# Fitting an antibody to a DUF2274 protein

A binder for this largely helical site must cover exposed leucines while accommodating the charged side chains and open backbone beside them. The target is a DUF2274 domain-containing protein from an unclassified Mesorhizobium, and the binder is an antibody Fv. Every structure and effect described here comes from computer prediction, and none was measured.

Target sequence: MLFPGQVVMSDELEMLTRVCRTACNERDIPLDSPQAQTLASHVLKLFLNGLMGEEELLSAERNRMKRQAHIAA

Starting binder: VH: EVQLQQSGPELVRPGASMKISCKASGYTFTLTLMNWVKQSHGKNLEWIGLILPEFGLVSYNQKFKGKATLTVDKSSSTAYMELLSLTSEDSAVYYCAREIGSPQGFNALEYWGQGTTLTVSS VL: QAVVTQESALTTSPGETVTLTCRSSTGAITDGNGANWVQEKPDHLFTGLIGGTSNRFPGVPARFSGSLIGDKAALTITGAQTEDEAIYFCALSIKNLRVFGGGTKLTVL

Predicted starting complex, target first:
Amino acid sequence: MLFPGQVVMSDELEMLTRVCRTACNERDIPLDSPQAQTLASHVLKLFLNGLMGEEELLSAERNRMKRQAHIAA
Amino acid sequence: EVQLQQSGPELVRPGASMKISCKASGYTFTLTLMNWVKQSHGKNLEWIGLILPEFGLVSYNQKFKGKATLTVDKSSSTAYMELLSLTSEDSAVYYCAREIGSPQGFNALEYWGQGTTLTVSS
Amino acid sequence: QAVVTQESALTTSPGETVTLTCRSSTGAITDGNGANWVQEKPDHLFTGLIGGTSNRFPGVPARFSGSLIGDKAALTITGAQTEDEAIYFCALSIKNLRVFGGGTKLTVL
């Protein structure tokens, strides 16, 4: 479960920010938007559930966004 | 432009707690790491920790676990550091510093706040 | 506990090239340590100069450059100016810890 004040290693926080910013930039999602917050929440939930690699997190988020676009279409 | 405005100087008694604020402007606060740094005797710098404002996730230097607590208020783009159980050894200047992320990891403490002087008197 | 070591003081003259170094007790510094160089001028004025070993931040004069030299990180000032008199800190990321050096006081006479 994710909650404020949860301790994470600094290298992991750097990696998480890279994944979130990369995924947002690829989709032209403004970083101060609700969509960016939703994306960040999903990435962090994956990380806390054990998906800890940068490339794996980015791939998972890319695939989630493809599924969401297909469902909405 | 990027600005980090810290709260003013504080004089406190030993055993007290106090909270320093760092108001950020000119950039996207929530997905940008905020670092806190202690400068002792006008010279030595020690990294205290950092916070990711989205969700308030933190990383601490082990030396400051139990001494410092980092939080944020996203609605006001303000980071906070609370210092607990103050002693004269906590007298220092404290800075917030924005970390610019890069594709290759830890990159930059580019922008620093003006510093907050804390004096713990007996 | 990692210790980051810098020269305590260096003196140069206007127009000269001076190199400040930063060494880690844990081994050779690599790009993975993300070496940062930060300038402190009087009244606690801190400004980042270099990050990621060699990336100069916008607005930083081109005379400042960062590199790896042997096992160390280095800040080179090519054509030092009187306003470059300051204290210079390096900072490294080492095993999830950000570690500052003790700072180099640069005097420009």
């Amino acid at each position: 479960m994710l909650f404020p004040g949860q301790v994470v290693m600094s290298d992991e926080l750097e990696m998480l920010t890279r994944v979130c910013r990369t995924a947002c930039n690829e989709r032209d999602i403004p970083l101060d938007s609700p969509q960016a917050q939703t994306l960040a929440s999903h990435v962090l939930k994956l990380f806390l559930n054990g998906l800890m690699g940068e490339e794996e997190l980015l791939s998972a988020e890319r695939n989630r966004m493809k599924r969401q676009a297909h469902i909405a279409a | 432009e990027v600005q980090l405005q810290q709260s003013g100087p504080e004089l406190v008694r030993p055993g007290a707690s106090m909270k320093i604020s760092c108001k950020a402007s000119g950039y996207t606060f929530t997905l940008t790491l905020m670092n806190w740094v202690k400068q002792s005797h006008g010279k030595n710098l020690e990294w205290i920790g950092l916070i990711l404002p989205e969700f308030g996730l933190v990383s601490y230097n082990q030396k400051f676990k139990g001494k410092a607590t980092l939080t944020v208020d996203k609605s006001s783009s303000t980071a906070y550091m609370e210092l607990l159980s103050l002693t004269s050894e906590d007298s220092a200047v404290y800075y917030c510093a924005r970390e610019i992320g890069s594709p290759q990891g830890f990159n930059a403490l580019e922008y620093w706040g003006q510093g907050t002087t804390l004096t713990v008197s007996s | 506990q990692a210790v980051v070591t810098q020269e305590s003081a260096l003196t140069t003259s206007p127009g000269e090239t001076v190199t400040l170094t930063c060494r880690s007790s844990t081994g050779a510094i690599t790009d993975g340590n993300g070496a940062n160089w930060v300038q402190e001028k009087p009244d606690h004025l801190f400004t980042g100069l270099i990050g990621g070993t060699s990336n100069r931040f916008p607005g930083v004069p081109a005379r400042f450059s960062g590199s790896l030299i042997g096992d160390k990180a280095a800040l080179t000032i090519t054509g030092a100016q009187t306003e470059d008199e300051a204290i210079y800190f390096c900072a490294l990321s080492i095993k999830n810890l950000r570690v500052f050096g003790g700072g180099t006081k640069l005097t420009v006479l």

Residues are numbered sequentially along each chain, and the binder's are marked VH or VL. Each mutant is compared with the working design, the best so far, which is initially the starting binder.

## Mutant 1

VH takes aspartate in place of Thr30, glutamate in place of Leu33 and methionine in place of Phe55. Thr30 grazes target Leu31, Leu33 lies against target Leu13, Glu14 and Thr17, and Phe55 covers target Leu2, Ala40, Ser41 and Leu44. What is the predicted verdict?

Strongly detrimental, with no reliable pose. An acid beside target Glu14 is one suspect, but the three changes cannot be separated.

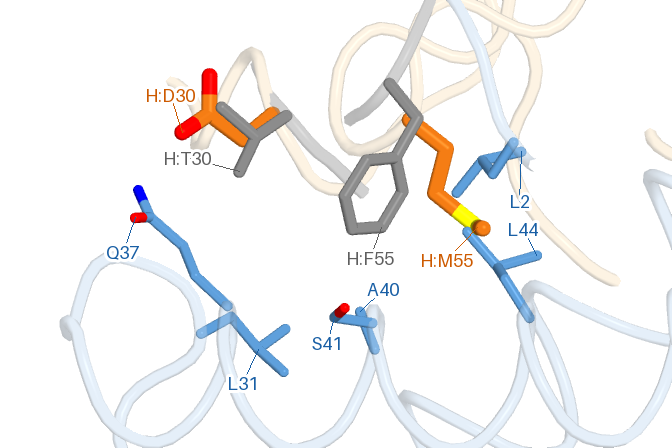
VH Met55 and Asp30 overlaid on the working design's pose near target Leu31, Ala40 and Leu44, with old side chains gray, new ones orange and target residues blue. In every panel, a dashed line is a polar contact in that particular model; a bond that most other predictions lack is treated as absent in the text.

## Mutant 2

VH takes phenylalanine in place of Leu31, arginine in place of Leu52 and threonine in place of Ser102. Leu31's backbone hydrogen-bonds to target Arg21, Leu52 rests on target Leu13 and Thr17, and Ser102 brushes target Arg18. Is the binder improved?

It appears not: predicted binding worsens sharply, and the pose becomes uncertain. Burying arginine against leucine could be costly, though any of the three may contribute.

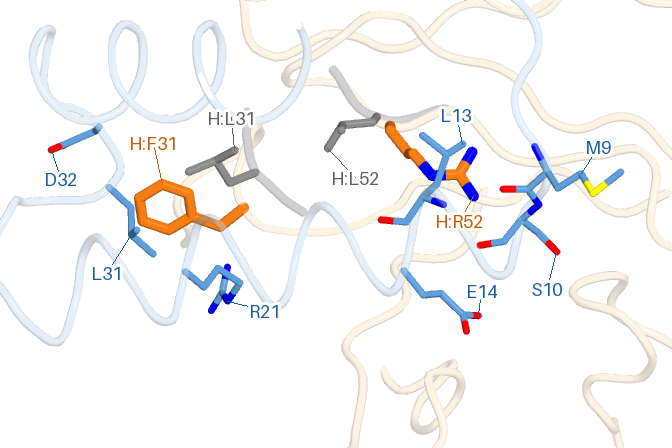
VH Phe31 and Arg52 overlaid on the working design's pose near target Leu13, Arg21 and Leu31.

## Mutant 3

Does aspartate in place of VH Leu52, which contacts target Leu13 and Thr17, impair binding?

Yes, predicted binding is severely impaired, and no dependable pose emerges. A carboxylate probably gives up water here without gaining a partner, while leucine suits the nonpolar surface.

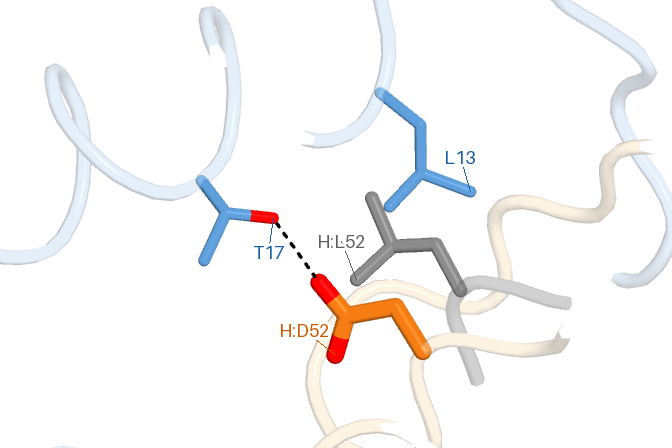
Aspartate in place of VH Leu52, with target Leu13 and Thr17.

## Mutant 4

Is arginine in place of VH Leu33, which lies against target Leu13, Glu14 and Thr17, bad news for binding?

Yes, predicted binding suffers greatly, leaving the pose unresolved. Despite the nearby target acid, this spot seems to need compact nonpolar packing, which would also fit the result with glutamate.

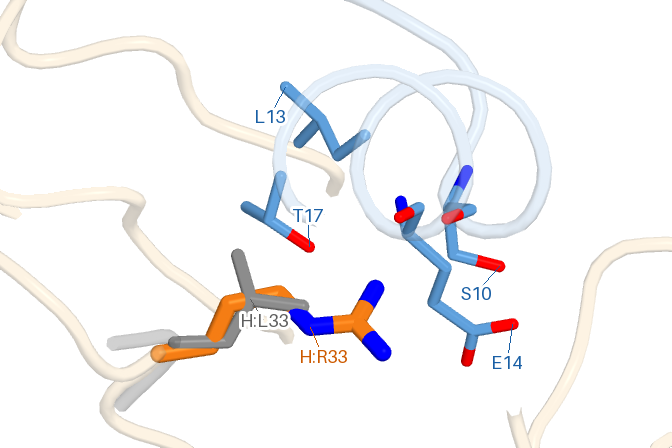
VH Arg33 overlaid on the working design's pose near target Leu13, Glu14 and Thr17.

## Mutant 5

VL Asn96, in CDR-L3, touches target Met9 and Asp11 and hydrogen-bonds with target Ser10 and Asp11, including their backbone. With tyrosine in its place, is the mutant a poorer binder?

Yes, it is predicted to be poorer, with no trustworthy pose. A large ring probably cannot reproduce the short amide's bonds to the backbone.

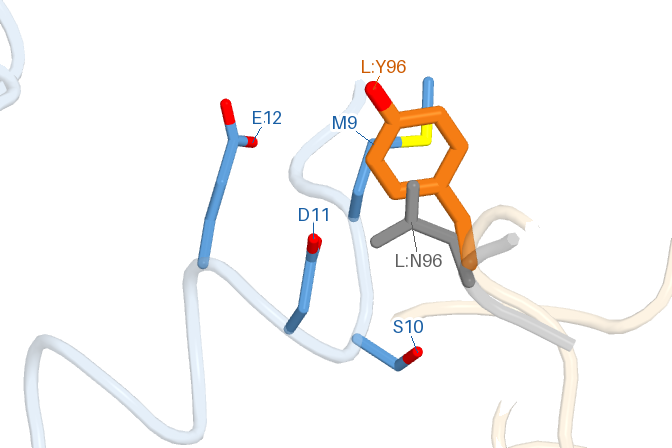
Tyrosine in place of VL Asn96, with target Met9, Ser10 and Asp11.

## Mutant 6

VH takes asparagine in place of Leu52, serine in place of Leu57 and tyrosine in place of Glu99. Both leucines meet target Leu13, Leu57 also reaches target Gln6, Val8 and Leu44, and Glu99 sits near the like-charged target Glu14. Is affinity expected to increase?

No, a large decrease is expected, and the binder has no clear placement. Losing two nonpolar contacts may outweigh any relief of charge repulsion.

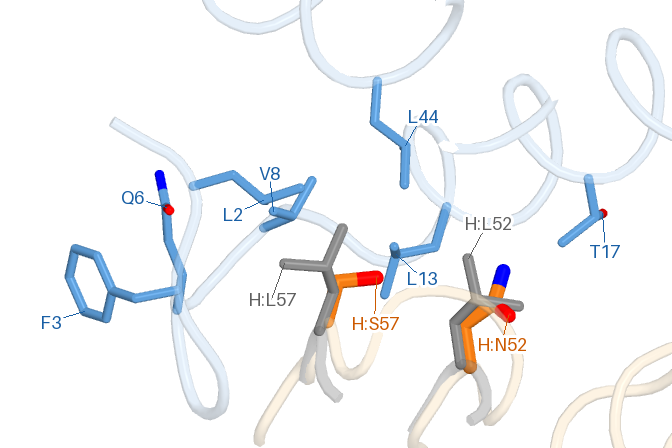
VH Ser57 and Asn52 overlaid on the working design's pose near target Val8, Leu13 and Leu44.

## Mutant 7

What is the verdict on asparagine in place of VL Leu97, which only skims target Ser10?

Neutral, by prediction. Asparagine makes the same marginal contact, suggesting that little depends on this side chain. The working design keeps leucine.

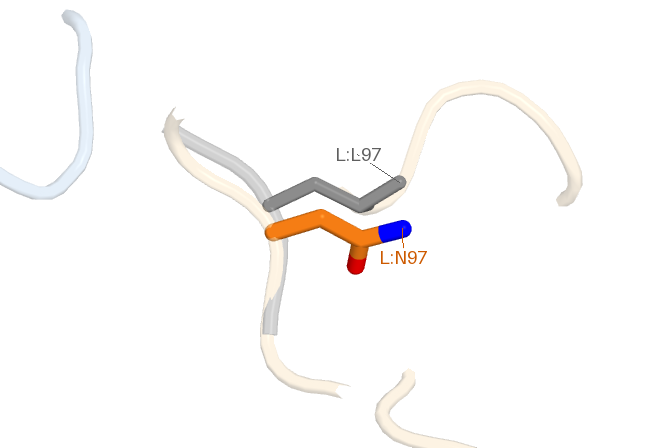
Asparagine in place of VL Leu97, with no target residue close enough to draw.

## Mutant 8

Is the binder improved by leucine in place of VH Thr28, which rests against target Leu31 and Asp32?

It appears not: predicted binding hardly changes. Leucine meets the same pair, while VH Leu57 loses contact with target Val8. Extra hydrocarbon seems to add little here, and threonine stays.

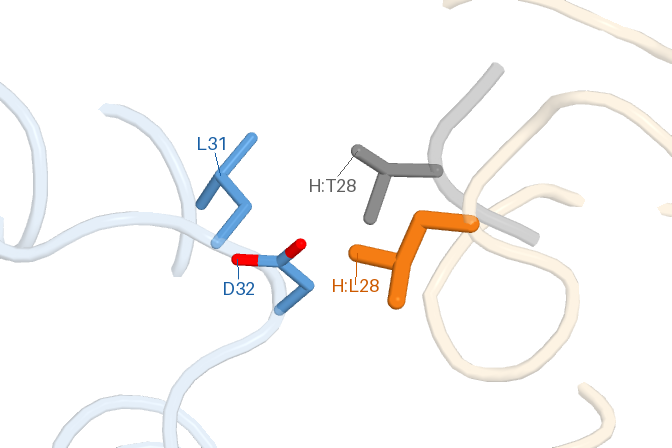
Leucine in place of VH Thr28, with target Leu31 and Asp32.

## Mutant 9

VH takes phenylalanine in place of Leu33, proline in place of Leu52 and isoleucine in place of Phe55. The original trio covers the patch around target Leu13, Thr17, Ala40 and Leu44. Does this impair binding?

Yes, heavily in the prediction, which settles on no pose. All three replacements are nonpolar, so shape probably matters too, and proline may distort CDR-H2.

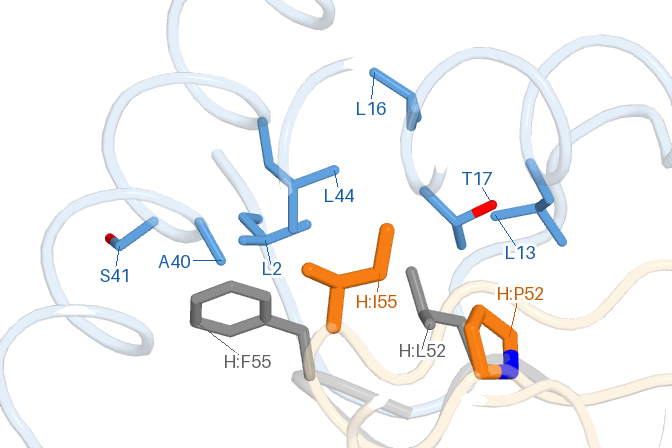
VH Ile55 and Pro52 overlaid on the working design's pose near target Leu13, Ala40 and Leu44.

## Mutant 10

Is threonine in place of VH Leu31, whose backbone bonds to target Arg21, bad news?

Yes, predicted binding falls steeply, with no convincing pose. The contacts do not explain this, since threonine has the same backbone. Leucine may help shape CDR-H1.

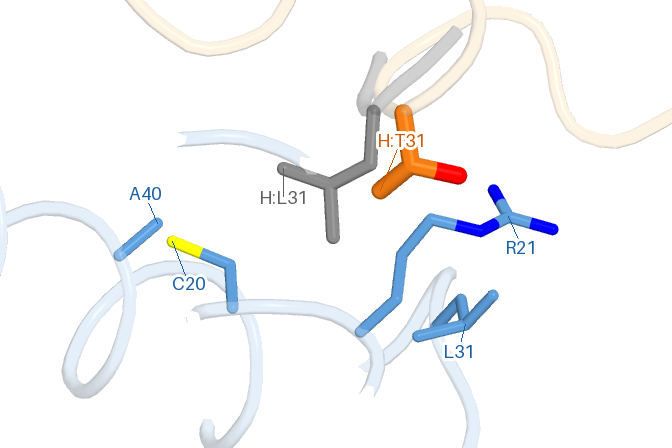
VH Thr31 overlaid on the working design's pose near target Cys20, Arg21 and Leu31.

## Mutant 11

VH Ser59 nestles against target Ser10 and hydrogen-bonds to the backbone of target Val8 and Ser10. Does methionine in its place make a poorer binder?

Yes, a far poorer one is predicted, without a stable placement. Methionine lacks the hydroxyl and is probably too long for this close approach.

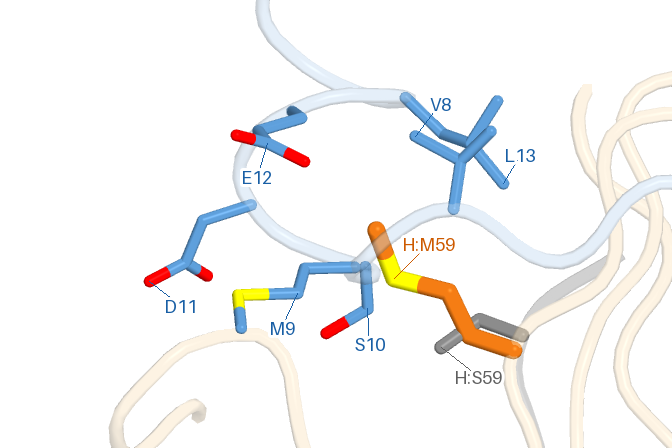
VH Met59 overlaid on the working design's pose near target Val8, Met9 and Ser10.

## Mutant 12

VH takes phenylalanine in place of Leu52, arginine in place of Phe55 and asparagine in place of Gly105. Leu52 and Phe55 cover the patch around target Leu13 and Leu44, while Gly105 grazes target Arg18. Is affinity expected to increase?

No, a decrease is expected, and the pose is uncertain. Crowding or a buried charge could be responsible, but neither is tested alone.

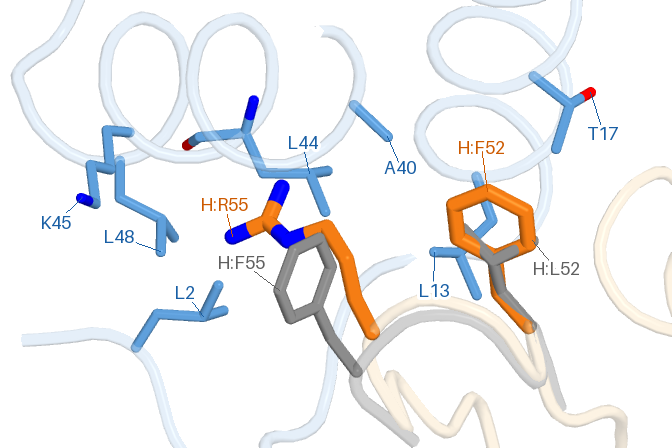
VH Arg55 and Phe52 overlaid on the working design's pose near target Leu13, Ala40 and Leu44.

## Mutant 13

What is the verdict on leucine in place of VH Gly101, a CDR-H3 residue with no consistent target contact?

Beneficial, by prediction, and this becomes the working design. Leucine settles against target Glu14, Thr17 and Arg18, although VH Leu57 loses target Val8. It probably fills a gap, since even these polar residues offer carbon surfaces to lean on.

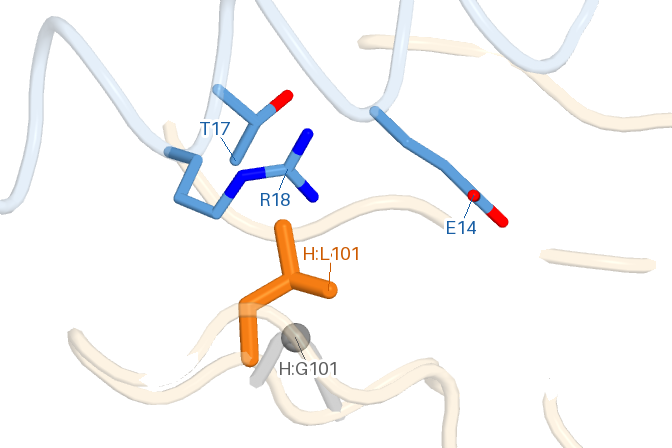
Leucine in place of VH Gly101, with target Glu14, Thr17 and Arg18.

## Mutant 14

VH takes tyrosine in place of Thr32, serine in place of Glu99 and leucine in place of Ser102. Thr32 hydrogen-bonds to target Arg21, Glu99 sits near target Glu14, and Ser102 brushes target Arg18. Is the binder improved?

It appears not: predicted binding is much worse, with no reliable pose. Losing the bond to Arg21 may matter, but the blame cannot be assigned.

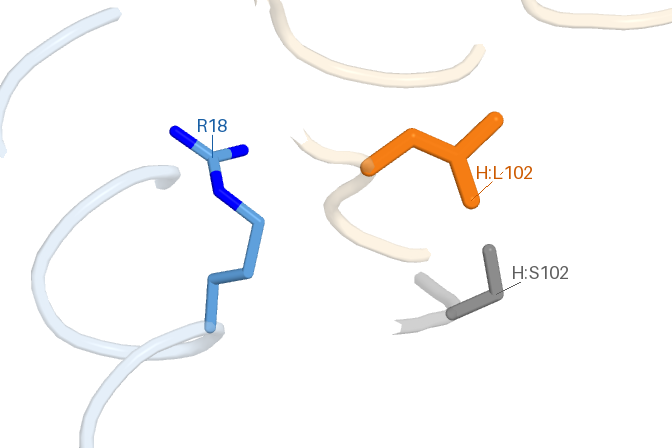
VH Leu102 overlaid on the working design's pose near target Arg18.

## Mutant 15

This mutant has valine in place of VH Glu54, leucine in place of VH Asn107 and lysine in place of VL Ser93. Glu54 skims target Gln37 and Ala40, Asn107 hydrogen-bonds to target Glu14, and Ser93 makes no lasting contact. Is binding impaired?

No, predicted binding improves greatly, and all three changes enter the working design. VL Lys93 forms salt bridges with target Asp11 and Glu14, and VH Leu31 gains contact with target Leu31. VH Val54 still only skims its neighbors, and VH Leu107 has no regular contact. The charge pairing is a plausible cause, though the credit belongs to the set.

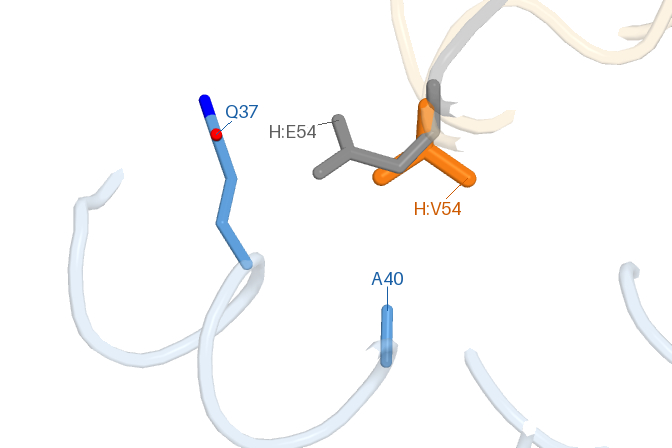
Valine in place of VH Glu54, with target Gln37 and Ala40.

## Mutant 16

Is arginine in place of VL Lys93, which bridges target Asp11 and Glu14, bad news?

Yes, predicted binding suffers, so lysine stays. Arginine lies against Glu14 and pairs with it, but misses Asp11. The charge is unchanged, so its broader tip may simply fit less well.

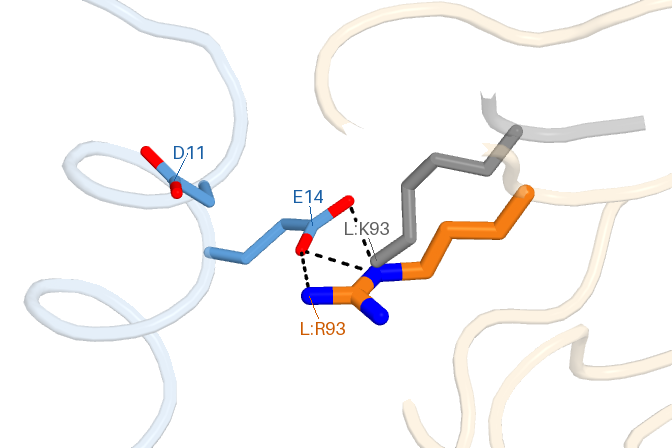
Arginine in place of VL Lys93, with target Asp11 and Glu14.

## Mutant 17

VH Val58 shares a backbone hydrogen bond with target Val8. Does alanine in its place make a poorer binder?

No, a better one is predicted, and the change is kept. Alanine only grazes target Val8 and Leu13, VH Leu50 gains contact with target Ser10, and VL Lys93 loses its bridge to target Asp11. These contacts do not readily explain the gain, though the smaller residue may let CDR-H2 settle differently.

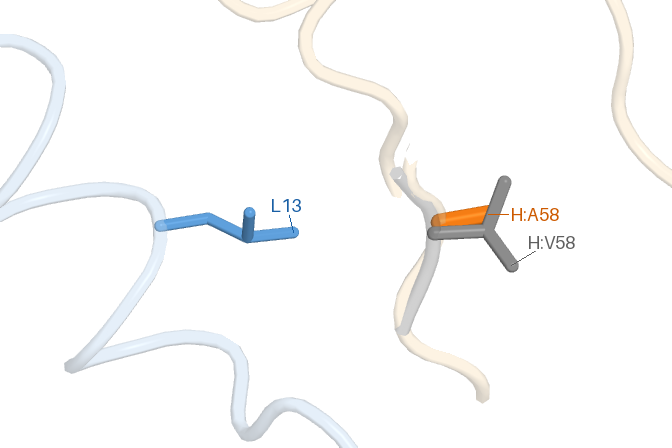
Alanine in place of VH Val58, with target Leu13.

## What this target wants

The best design is mutant 17, carrying VH Val54, Ala58, Leu101 and Leu107 and VL Lys93. It is predicted to bind far better than the starting binder, with a confidently modelled interface.

Final binder: VH: EVQLQQSGPELVRPGASMKISCKASGYTFTLTLMNWVKQSHGKNLEWIGLILPVFGLASYNQKFKGKATLTVDKSSSTAYMELLSLTSEDSAVYYCAREILSPQGFLALEYWGQGTTLTVSS VL: QAVVTQESALTTSPGETVTLTCRSSTGAITDGNGANWVQEKPDHLFTGLIGGTSNRFPGVPARFSGSLIGDKAALTITGAQTEDEAIYFCALKIKNLRVFGGGTKLTVL

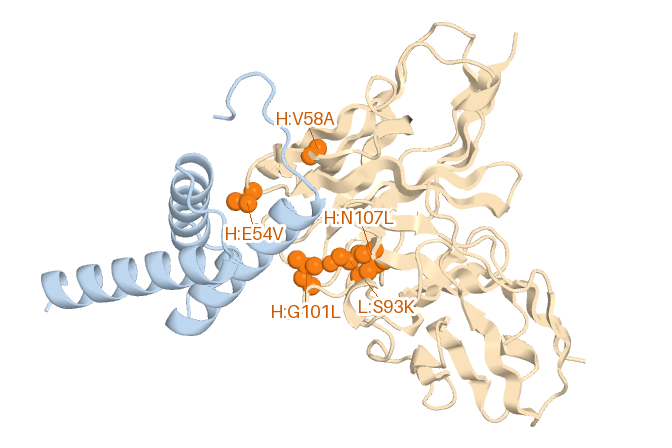
The whole final complex, with the target pale blue, the binder pale orange and side chains that differ from the start as orange spheres.

The predictions favor nonpolar cover for target Leu13, Leu16, Ala40 and Leu44, supplied by VH Leu50, Leu52, Val54, Phe55 and Leu57. VH Leu33 and Leu101 extend that cover to target Glu14 and Thr17. VH Leu31 meets target Cys20 and Leu31 and, with VH Thr32, hydrogen-bonds to target Arg21.

They also favor small hydrogen-bonding side chains, VH Ser59 and VL Asn96, along the target backbone from Val8 to Asp11. Target Glu14 pairs with VL Lys93 and Arg98, and lysine is preferred over arginine at 93, although its bridge to target Asp11 appears dispensable. Alanine is preferred over valine at VH 58, while VH 28 and VL 97 tolerate the alternatives tried.

The predictions argue against charge at VH 33 or 52, threonine at VH 31, and bulk at VH 59 or VL 96. VH Glu99 remains near target Glu14, but it was never changed alone, so the value of removing that like charge is unknown.